# Fitting a minibinder to a DUF917 protein

The surface this binder covers is a patchwork of helices, loops and a short stretch of strand, where prolines and leucines lie among charged side chains. It belongs to a DUF917 domain-containing protein, and its partner is a helical minibinder of 81 residues. All the structures and binding effects here come from computation, and none has been measured.

Target sequence: MRIDTGLLPAFARGCAVLGSGGGGPVAIGRAAARQALEDHGPVEVVSPTELDPSLLVMPVGTAGSSAVMSERVGGTEEPVHLRDKIEELFGAPVGAVMASEIGGTNGCLAVAWAARLGLPLVDADGMSRAFPGMDQTVMQLRGVSPTPAVMCDERGRTVVIDHVTGRWLERFVRASLEAFGGQVATSEYVLRGHQVASCTALGSVTRAVRLGERLPEPIVTGKIAEAGGSVLVEGLGPDEGRLVRVEAGSEFLAVIEDGAPVAAVPDVIALLDTRTREVVQTEQVRYGLRVAVLTVPCDPVWHTPEGLRLAGPAAFGLTGLTALAAPGGLTGGSGTGGPGGPGGLGGPAGAAGAAGPLADRREVAP

Starting binder: MELNKLIGKKLSFKEAKEELMKYARKNYPKKIAEGAEKYLDRVKIFFSDDDDEILDRDKIFTLVGQFKRVLEVLQELAKEQ

Structure prediction before any mutation:
């Protein structure tokens, strides 16, 4: 497939859904992608089977806060500086671009940067959604080295990080953000073409487009009756009489109905404003907002024991929910311990303690 | 390896699901096959709008890869019980 300015709105909407209430404001990445597509033409989207097995695949994205992203004028040259340094470090050409995370604004930036470089975009990503941690990647689970990793700005000021774990990579990126003015372009977990099929989330670009064209049936459609720590949704119309709790941190983490979880991270949970048809971010949740609550399956790799340890409910402080993370709802065990409140999640303020404040989200706040 | 034979074929989602489910029912316990089928039903909207639409090669590749991963997950969960 090709991404052009005509397909971009659907793609961007799918990226926003896959942000799971985080991933930064998609409008910024959409605007950058539109400009790049106008300047450089459509982006070819390629499957892992079309990649030269020896050429580099460069994962790309930004790190920093959504507040800085909204106020800072972006450049067009960050991908050039990333590519040039990555080719120097690895001694091979970059043959394709991949989104580090498809969720939120970074999915659209991958399109913009593929267009700027005149390179194909891989129909894959690092996460199948947005996650706040840089090491919450399929590449990490599959043993791909996070380093050498590159950070740069629009002027080509560059930091190379090498010989560290994904956890240490994130620490160094966070320590460097102030020097970059609170936002920086990054490439980490660099791949060769032969690694993509086994080491990434598959079909991510196609999936984002399809989501933007057609959303799944909502779990509930209603209005927000409480906001703050957790979100309470009162069903309306066909859903009148239903009451659903959405646990949130920097992203939406779980959907609870009748004391039982009906969806949980690592599966995607999204809120859609039914009046504007825009995807709602966690910081936009407010009393009286009319919403549809959606869930979307993540890449199945996140439901492995290793995947759940890295990005499951317990990794976000929701220890009573691990049994629901299975694809297709097949877990036979209860898995719940004597937790406080419905679904063991605690009060509104404490429900998402592991996720941290909004400024800690990877796509906006490493 | 057997599922990779589907990637070169011209299949609708319905036909691909039939072949994937034949494989799962032959090689896995009933509960695992049932969970894998529920997964396919949840992801259908990402592959086609129409039961008769022929999937391109890239969609078949993605579908086969995701299905193998879901079988892996369900098998691992069954071991932990």
């Amino acid at each position: 497939m090709r991404i052009d300015t005509g397909l971009l709105p659907a793609f961007a909407r799918g990226c926003a859904v896959l942000g799971s209430g985080g991933g930064g404001p998609v409008a910024i990445g959409r605007a950058a992608a539109r400009q790049a597509l106008e300047d450089h033409g459509p982006v070819e989207v390629v499957s892992p089977t079309e990649l030269d097995p020896s050429l580099l695949v460069m994962p790309v994205g930004t790190a920093g806060s959504s507040a800085v992203m909204s106020e800072r004028v972006g450049g067009t040259e960050e991908p050039v500086h990333l590519r040039d340094k990555i080719e120097e470090l690895f001694g091979a050409p970059v043959g394709a671009v991949m989104a580090s995370e498809i969720g939120g604004t970074n999915g659209c930036l991958a399109v913009a940067w593929a267009a700027r470089l005149g390179l194909p975009l891989v129909d894959a990503d690092g996460m199948s959604r947005a996650f706040p941690g840089m090491d919450q990647t399929v590449m990490q689970l599959r043993g791909v080295s996070p380093t050498p990793a590159v950070m740069c700005d629009e002027r080509g000021r560059t930091v190379v990080i090498d010989h560290v774990t994904g956890r240490w990579l994130e620490r160094f990126v966070r320590a460097s953000l102030e020097a970059f003015g609170g936002q920086v372009a990054t490439s980490e977990y660099v791949l060769r073409g032969h690694q993509v099929a086994s080491c990434t989330a598959l079909g991510s670009v196609t999936r984002a487009v399809r989501l933007g064209e057609r959303l799944p049936e909502p779990i509930v459609t209603g209005k927000i009756a409480e906001a703050g720590g957790s979100v309470l949704v009162e069903g309306l119309g066909p859903d009148e009489g239903r009451l659903v709790r959405v646990e949130a941190g920097s992203e939406f983490l779980a959907v609870i109905e009748d004391g039982a979880p009906v969806a949980a991270v690592p599966d995607v949970i999204a809120l859609l404003d039914t009046r504007t048809r825009e995807v709602v971010q966690t910081e936009q949740v407010r009393y009286g907002l009319r919403v549809a609550v959606l869930t979307v399956p993540c890449d199945p790799v996140w439901h492995t024991p290793e995947g759940l340890r890295l990005a499951g409910p317990a990794a976000f402080g929701l220890t009573g929910l691990t049994a629901l993370a299975a694809p297709g709802g097949l877990t036979g065990g209860s898995g719940t311990g004597g937790p406080g409140g419905p679904g063991g999640l605690g009060g509104p303020a404490g429900a998402a303690g592991a996720a941290g404040p909004l400024a800690d989200r990877r796509e906006v706040a490493p | 390896m057997e599922l990779n034979k589907l990637i070169g074929k011209k299949l609708s989602f319905k036909e691909a699901k039939e072949e994937l489910m034949k494989y799962a029912r032959k090689n896995y316990p009933k509960k695992i096959a049932e969970g894998a089928e529920k997964y396919l039903d949840r992801v259908k909207i990402f592959f086609s709008d129409d039961d008769d639409e022929i999937l391109d090669r890239d969609k078949i590749f993605t579908l086969v890869g995701q299905f193998k991963r879901v079988l892996e997950v369900l098998q691992e969960l069954a071991k932990e019980q």

Each round mutates the parent sequence, the best design so far, and is judged against it.

## 1. What happens with methionine in place of Arg42 and tyrosine in place of Arg69?

Arg42, on the binder's second helix, rests against target Pro297. Arg69, on the third, forms a salt bridge with target Asp299 and hydrogen bonds to the target backbone at Ala197 and Thr200.

The variant is predicted to bind more weakly and has no reliable pose. Losing Arg69's polar bonds may contribute, but either mutation could be responsible.

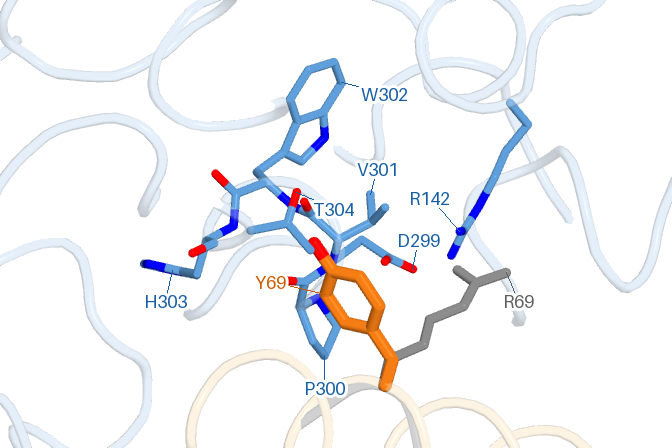
Tyrosine (orange) in place of Arg69 (gray), overlaid on the parent's pose, with target residues including Arg142, Asp299 and Pro300 in blue. Only one of the repeated predictions is pictured each time, with dashes for its possible hydrogen bonds; the description keeps to bonds found in a majority of the models.

## 2. What about threonine in place of Ser12 and glutamate in place of Lys31?

Neither Ser12, in a loop, nor Lys31, on the second helix, keeps contact with the target.

This is a better predicted binder, and it becomes the parent sequence. The new residues also stay off the target, and binder Val70 loses touch with target Pro327, so contacts do not explain the gain.

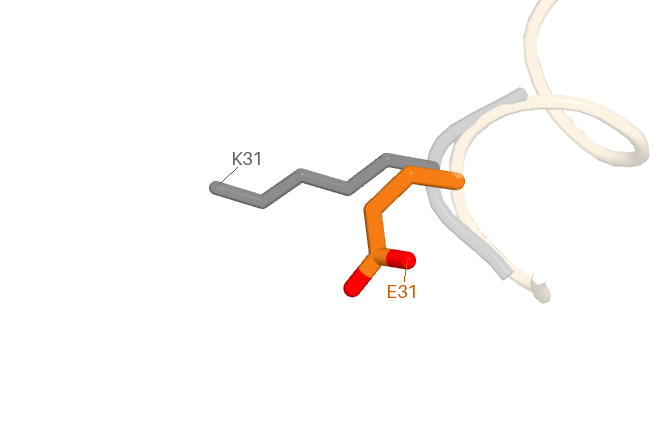
Glutamate in place of Lys31, with no target residue near enough to draw.

## 3. How does phenylalanine fare in place of Tyr39?

Tyr39, on the second helix, lies against target Pro300. The mutation removes only its hydroxyl group.

Predicted binding weakens, so tyrosine stays. Phenylalanine touches target Pro300 and Pro327, and binder Val73 also reaches Pro300, which leaves the decline without an obvious cause.

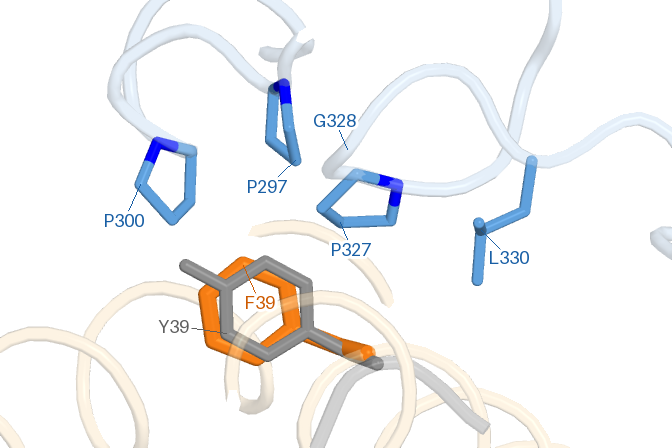
Phenylalanine in place of Tyr39, near target Pro297, Pro300 and Pro327.

## 4. What comes of serine in place of Phe47 and glutamate in place of Asp49?

Phe47, on the second helix, only grazes target Arg210, while Asp49, in the following loop, makes a salt bridge with that arginine.

The result is a far poorer predicted binder, with no convincing placement. Glutamate may be too long for the bridge, or the helix may need the aromatic ring's support.

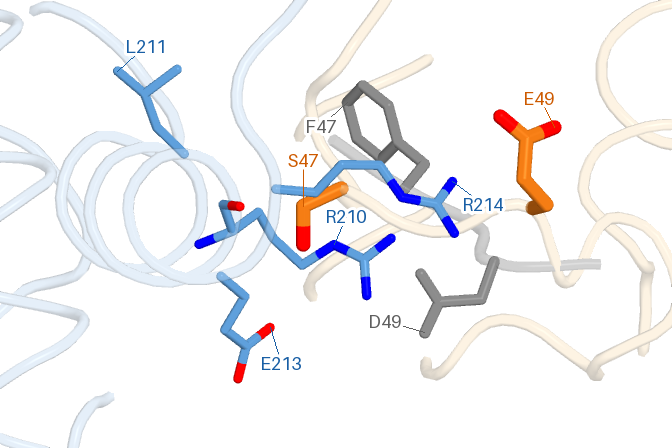
Serine in place of Phe47 and glutamate in place of Asp49, overlaid on the parent's pose near target Arg210 and Arg214.

## 5. What does asparagine do in place of Asp58?

Asp58, on the third helix, hydrogen bonds to target Ser47 but sits near another negative charge, target Glu50.

The variant is predicted to bind more tightly and is carried forward. Asparagine still touches Ser47 and now hydrogen bonds to target Asp123, although binder Ser48 loses a backbone bond to target Arg210. A neutral amide probably suits this acidic patch by removing repulsion and supplying a hydrogen bond donor.

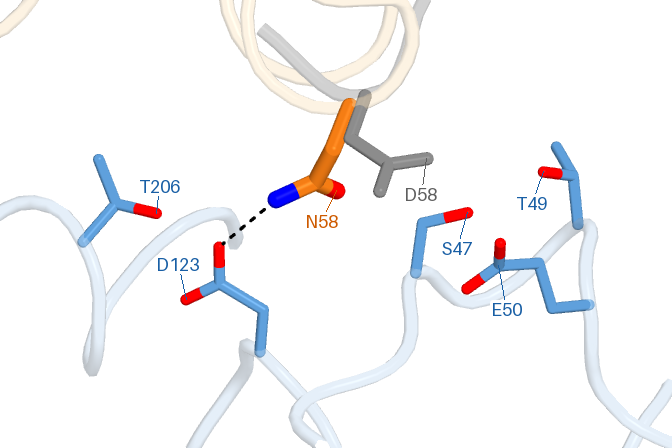
Asparagine in place of Asp58, beside target Ser47, Glu50 and Asp123.

## 6. What is the effect of alanine in place of Arg42?

In the current parent sequence, Arg42 lies along target Pro297 and Leu330 and hydrogen bonds to the backbone of target Thr295.

Predicted binding is much weaker, and no dependable pose emerges. Alanine is presumably too short for that packing, and its side chain cannot hydrogen bond.

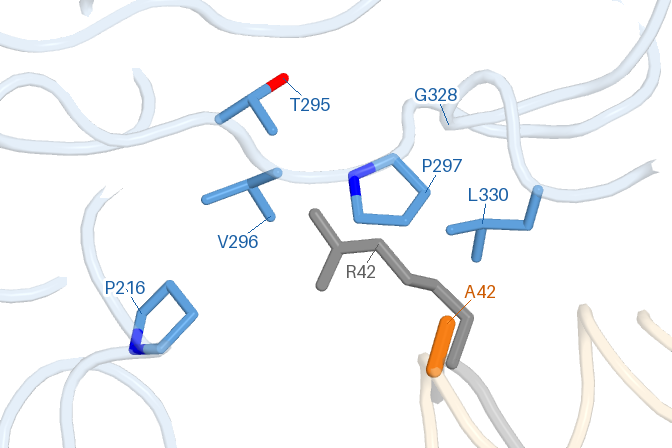
Alanine in place of Arg42, near target Thr295, Pro297 and Leu330.

## 7. How does valine do in place of Gln66?

From the third helix, Gln66 hydrogen bonds to the backbone of target Leu202 and touches target Pro300.

This design is predicted to bind far more weakly, and its position is uncertain. Despite the nonpolar neighbours, the site seems to need glutamine's reach and polar tip.

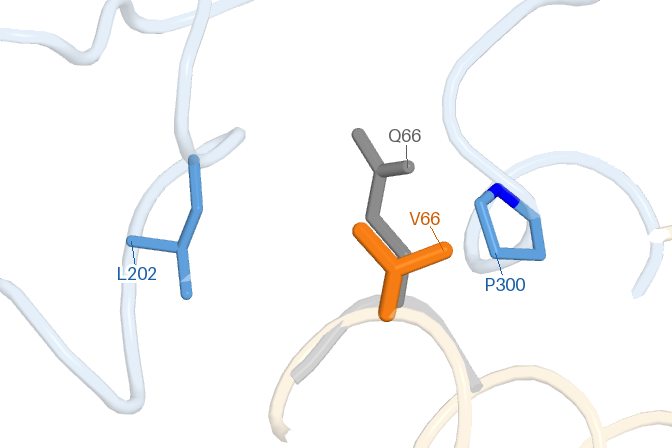
Valine in place of Gln66, beside target Leu202 and Pro300.

## 8. What follows from glycine in place of Ser48 and glutamate in place of Lys79?

Loop residue Ser48 just brushes target Arg210, and Lys79, on the third helix, has no lasting target contact.

Together the mutations give a much poorer predicted binder. Glycine still skims Arg210 and binder Glu80 gains contact with target Pro305, but binder Ile45 loses its backbone hydrogen bond to Arg210. A more flexible loop might explain this, though the charge reversal could also matter.

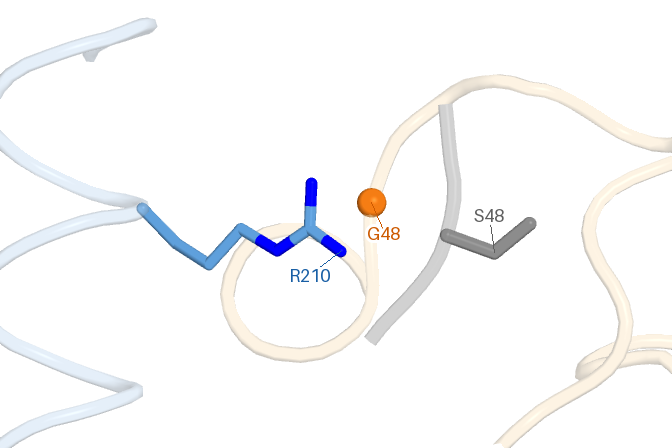
Glycine in place of Ser48, next to target Arg210.

## 9. What changes with lysine in place of Arg57 and methionine in place of Arg69?

Arg57, on the third helix, has no consistent target partner here. Arg69 holds its salt bridge and backbone bonds, despite the nearby positive charge of target Arg142.

Predicted binding drops sharply. Lysine stays off the target, while methionine touches target Pro300 and Val301 without any polar bonds. Binder Ile45 and Thr62 also lose contacts with target Arg210 and Gly203, respectively. Losing Arg69's network is the likelier cause, though it is not tested alone.

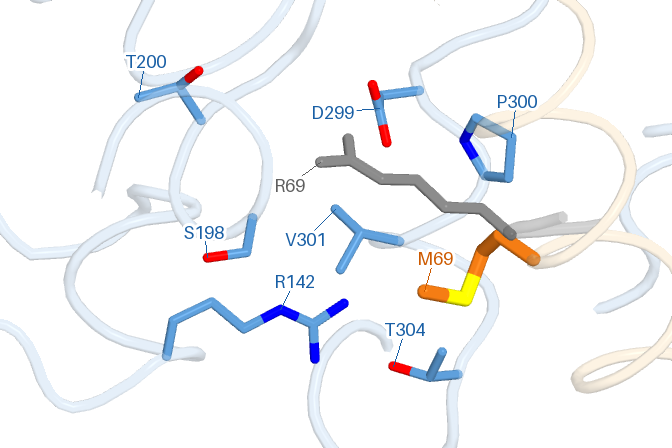
Methionine in place of Arg69, near target Asp299, Pro300 and Val301.

## 10. How do phenylalanine in place of Tyr39 and asparagine in place of Arg69 combine?

Tyr39 now rests on target Pro300 and Pro327, and Arg69 still pairs with target Asp299.

The combination is predicted to bind much more weakly, with no clear pose. Asparagine is probably too short to bridge arginine's partners and lacks its charge, but phenylalanine was already unfavorable alone.

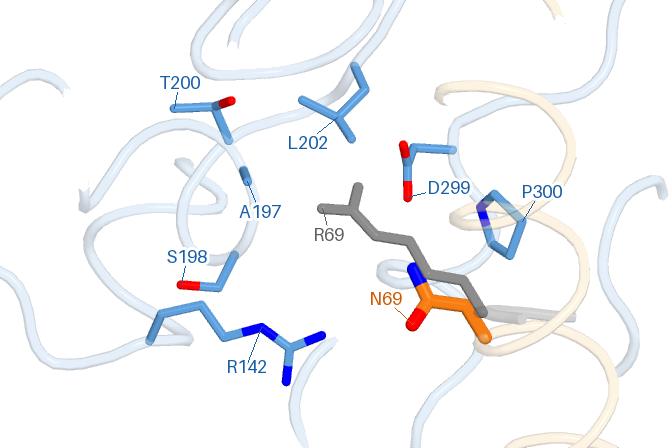
Asparagine in place of Arg69, near target Ala197, Thr200 and Asp299.

## 11. What happens with aspartate in place of Asn4?

Asn4 sits in a loop near the binder's N-terminus, without a regular target contact.

Tighter binding is predicted, and this becomes the parent sequence. Aspartate makes no lasting contact either, so the interface offers no explanation.

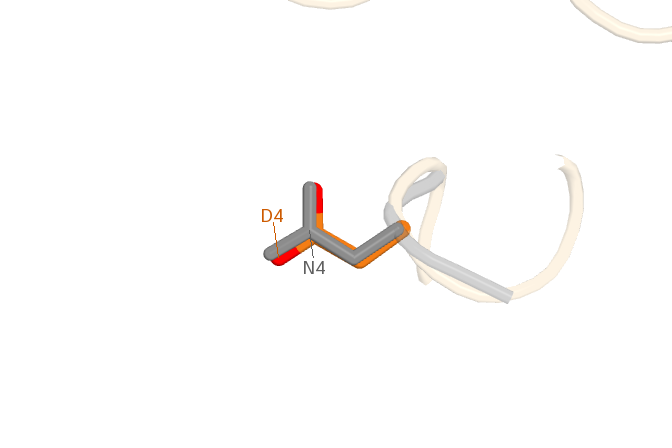
Aspartate in place of Asn4, with no target residue close enough to show.

## 12. How does arginine fare in place of Gly65?

Gly65, on the third helix, makes only glancing contact with target Leu202.

The variant is a far poorer predicted binder. Arginine does settle against Leu202, but its bulk and charge may fit badly beside that nonpolar side chain.

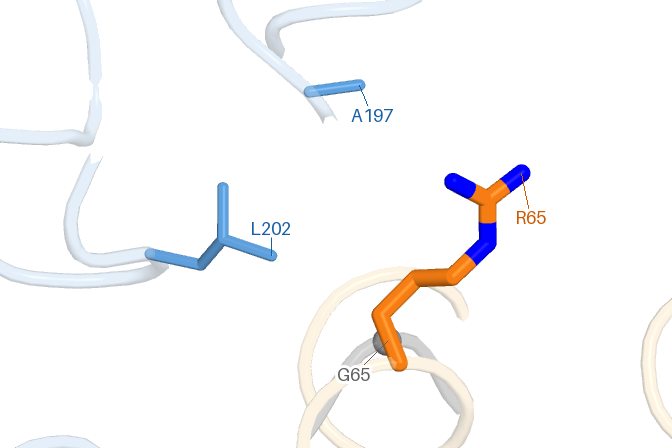
Arginine in place of Gly65, beside target Ala197 and Leu202.

## 13. What about proline in place of Asn58 and arginine in place of Phe61?

Asn58 now hydrogen bonds to target Ser47 and Asp123. One helical turn along, Phe61 covers target Pro48 and Thr49.

Far weaker binding is predicted, and the binder cannot be placed reliably. Proline removes the amide and may distort the helix, while arginine puts charge where a ring packed; either could be to blame.

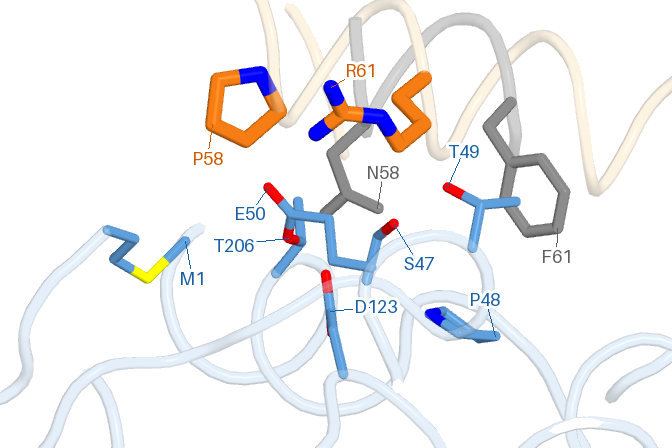
Proline in place of Asn58 and arginine in place of Phe61, near target Ser47, Pro48, Thr49 and Asp123.

## What this target wants

The best design comes from round 11 and carries Asp4, Thr12, Glu31 and Asn58. It is a far better predicted binder than the start, with a confidently modelled interface.

Final binder: MELDKLIGKKLTFKEAKEELMKYARKNYPKEIAEGAEKYLDRVKIFFSDDDDEILDRNKIFTLVGQFKRVLEVLQELAKEQ

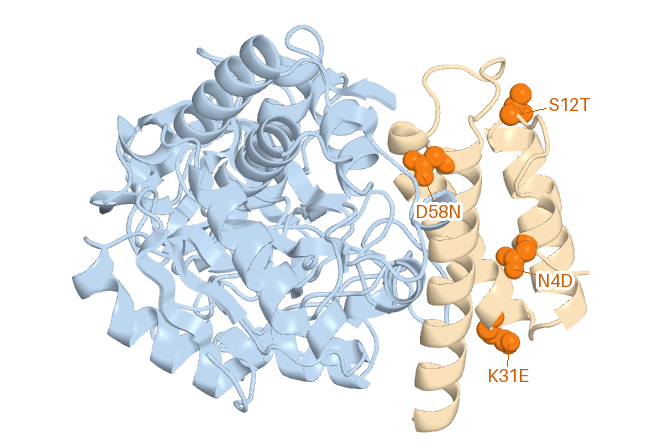
The final complex, with the target pale blue, the binder pale orange and the side chains that differ from the start as orange spheres.

The predictions favor an interface carried by the binder's second and third helices. Long polar side chains that can reach the target backbone suit it: Arg42, Gln66 and, judging from paired mutations, Arg69. Position 58 does better with a neutral amide than an acid, and position 39 with tyrosine than phenylalanine. Asp4 and the Thr12 and Glu31 pair help for reasons that remain unclear.

The final model also packs binder Phe46 against target Arg207, Leu211 and Val296, sets binder Phe61 on target Pro48, and holds target Arg210 with binder Asp49 and the Ile45 backbone. None of these positions is tested alone.

The predictions argue against small nonpolar residues at binder positions 42 and 66, and against arginine at 65. More tentatively, they discourage replacing Arg69, altering the stretch from Phe47 to Asp49, and combining proline at 58 with arginine at 61.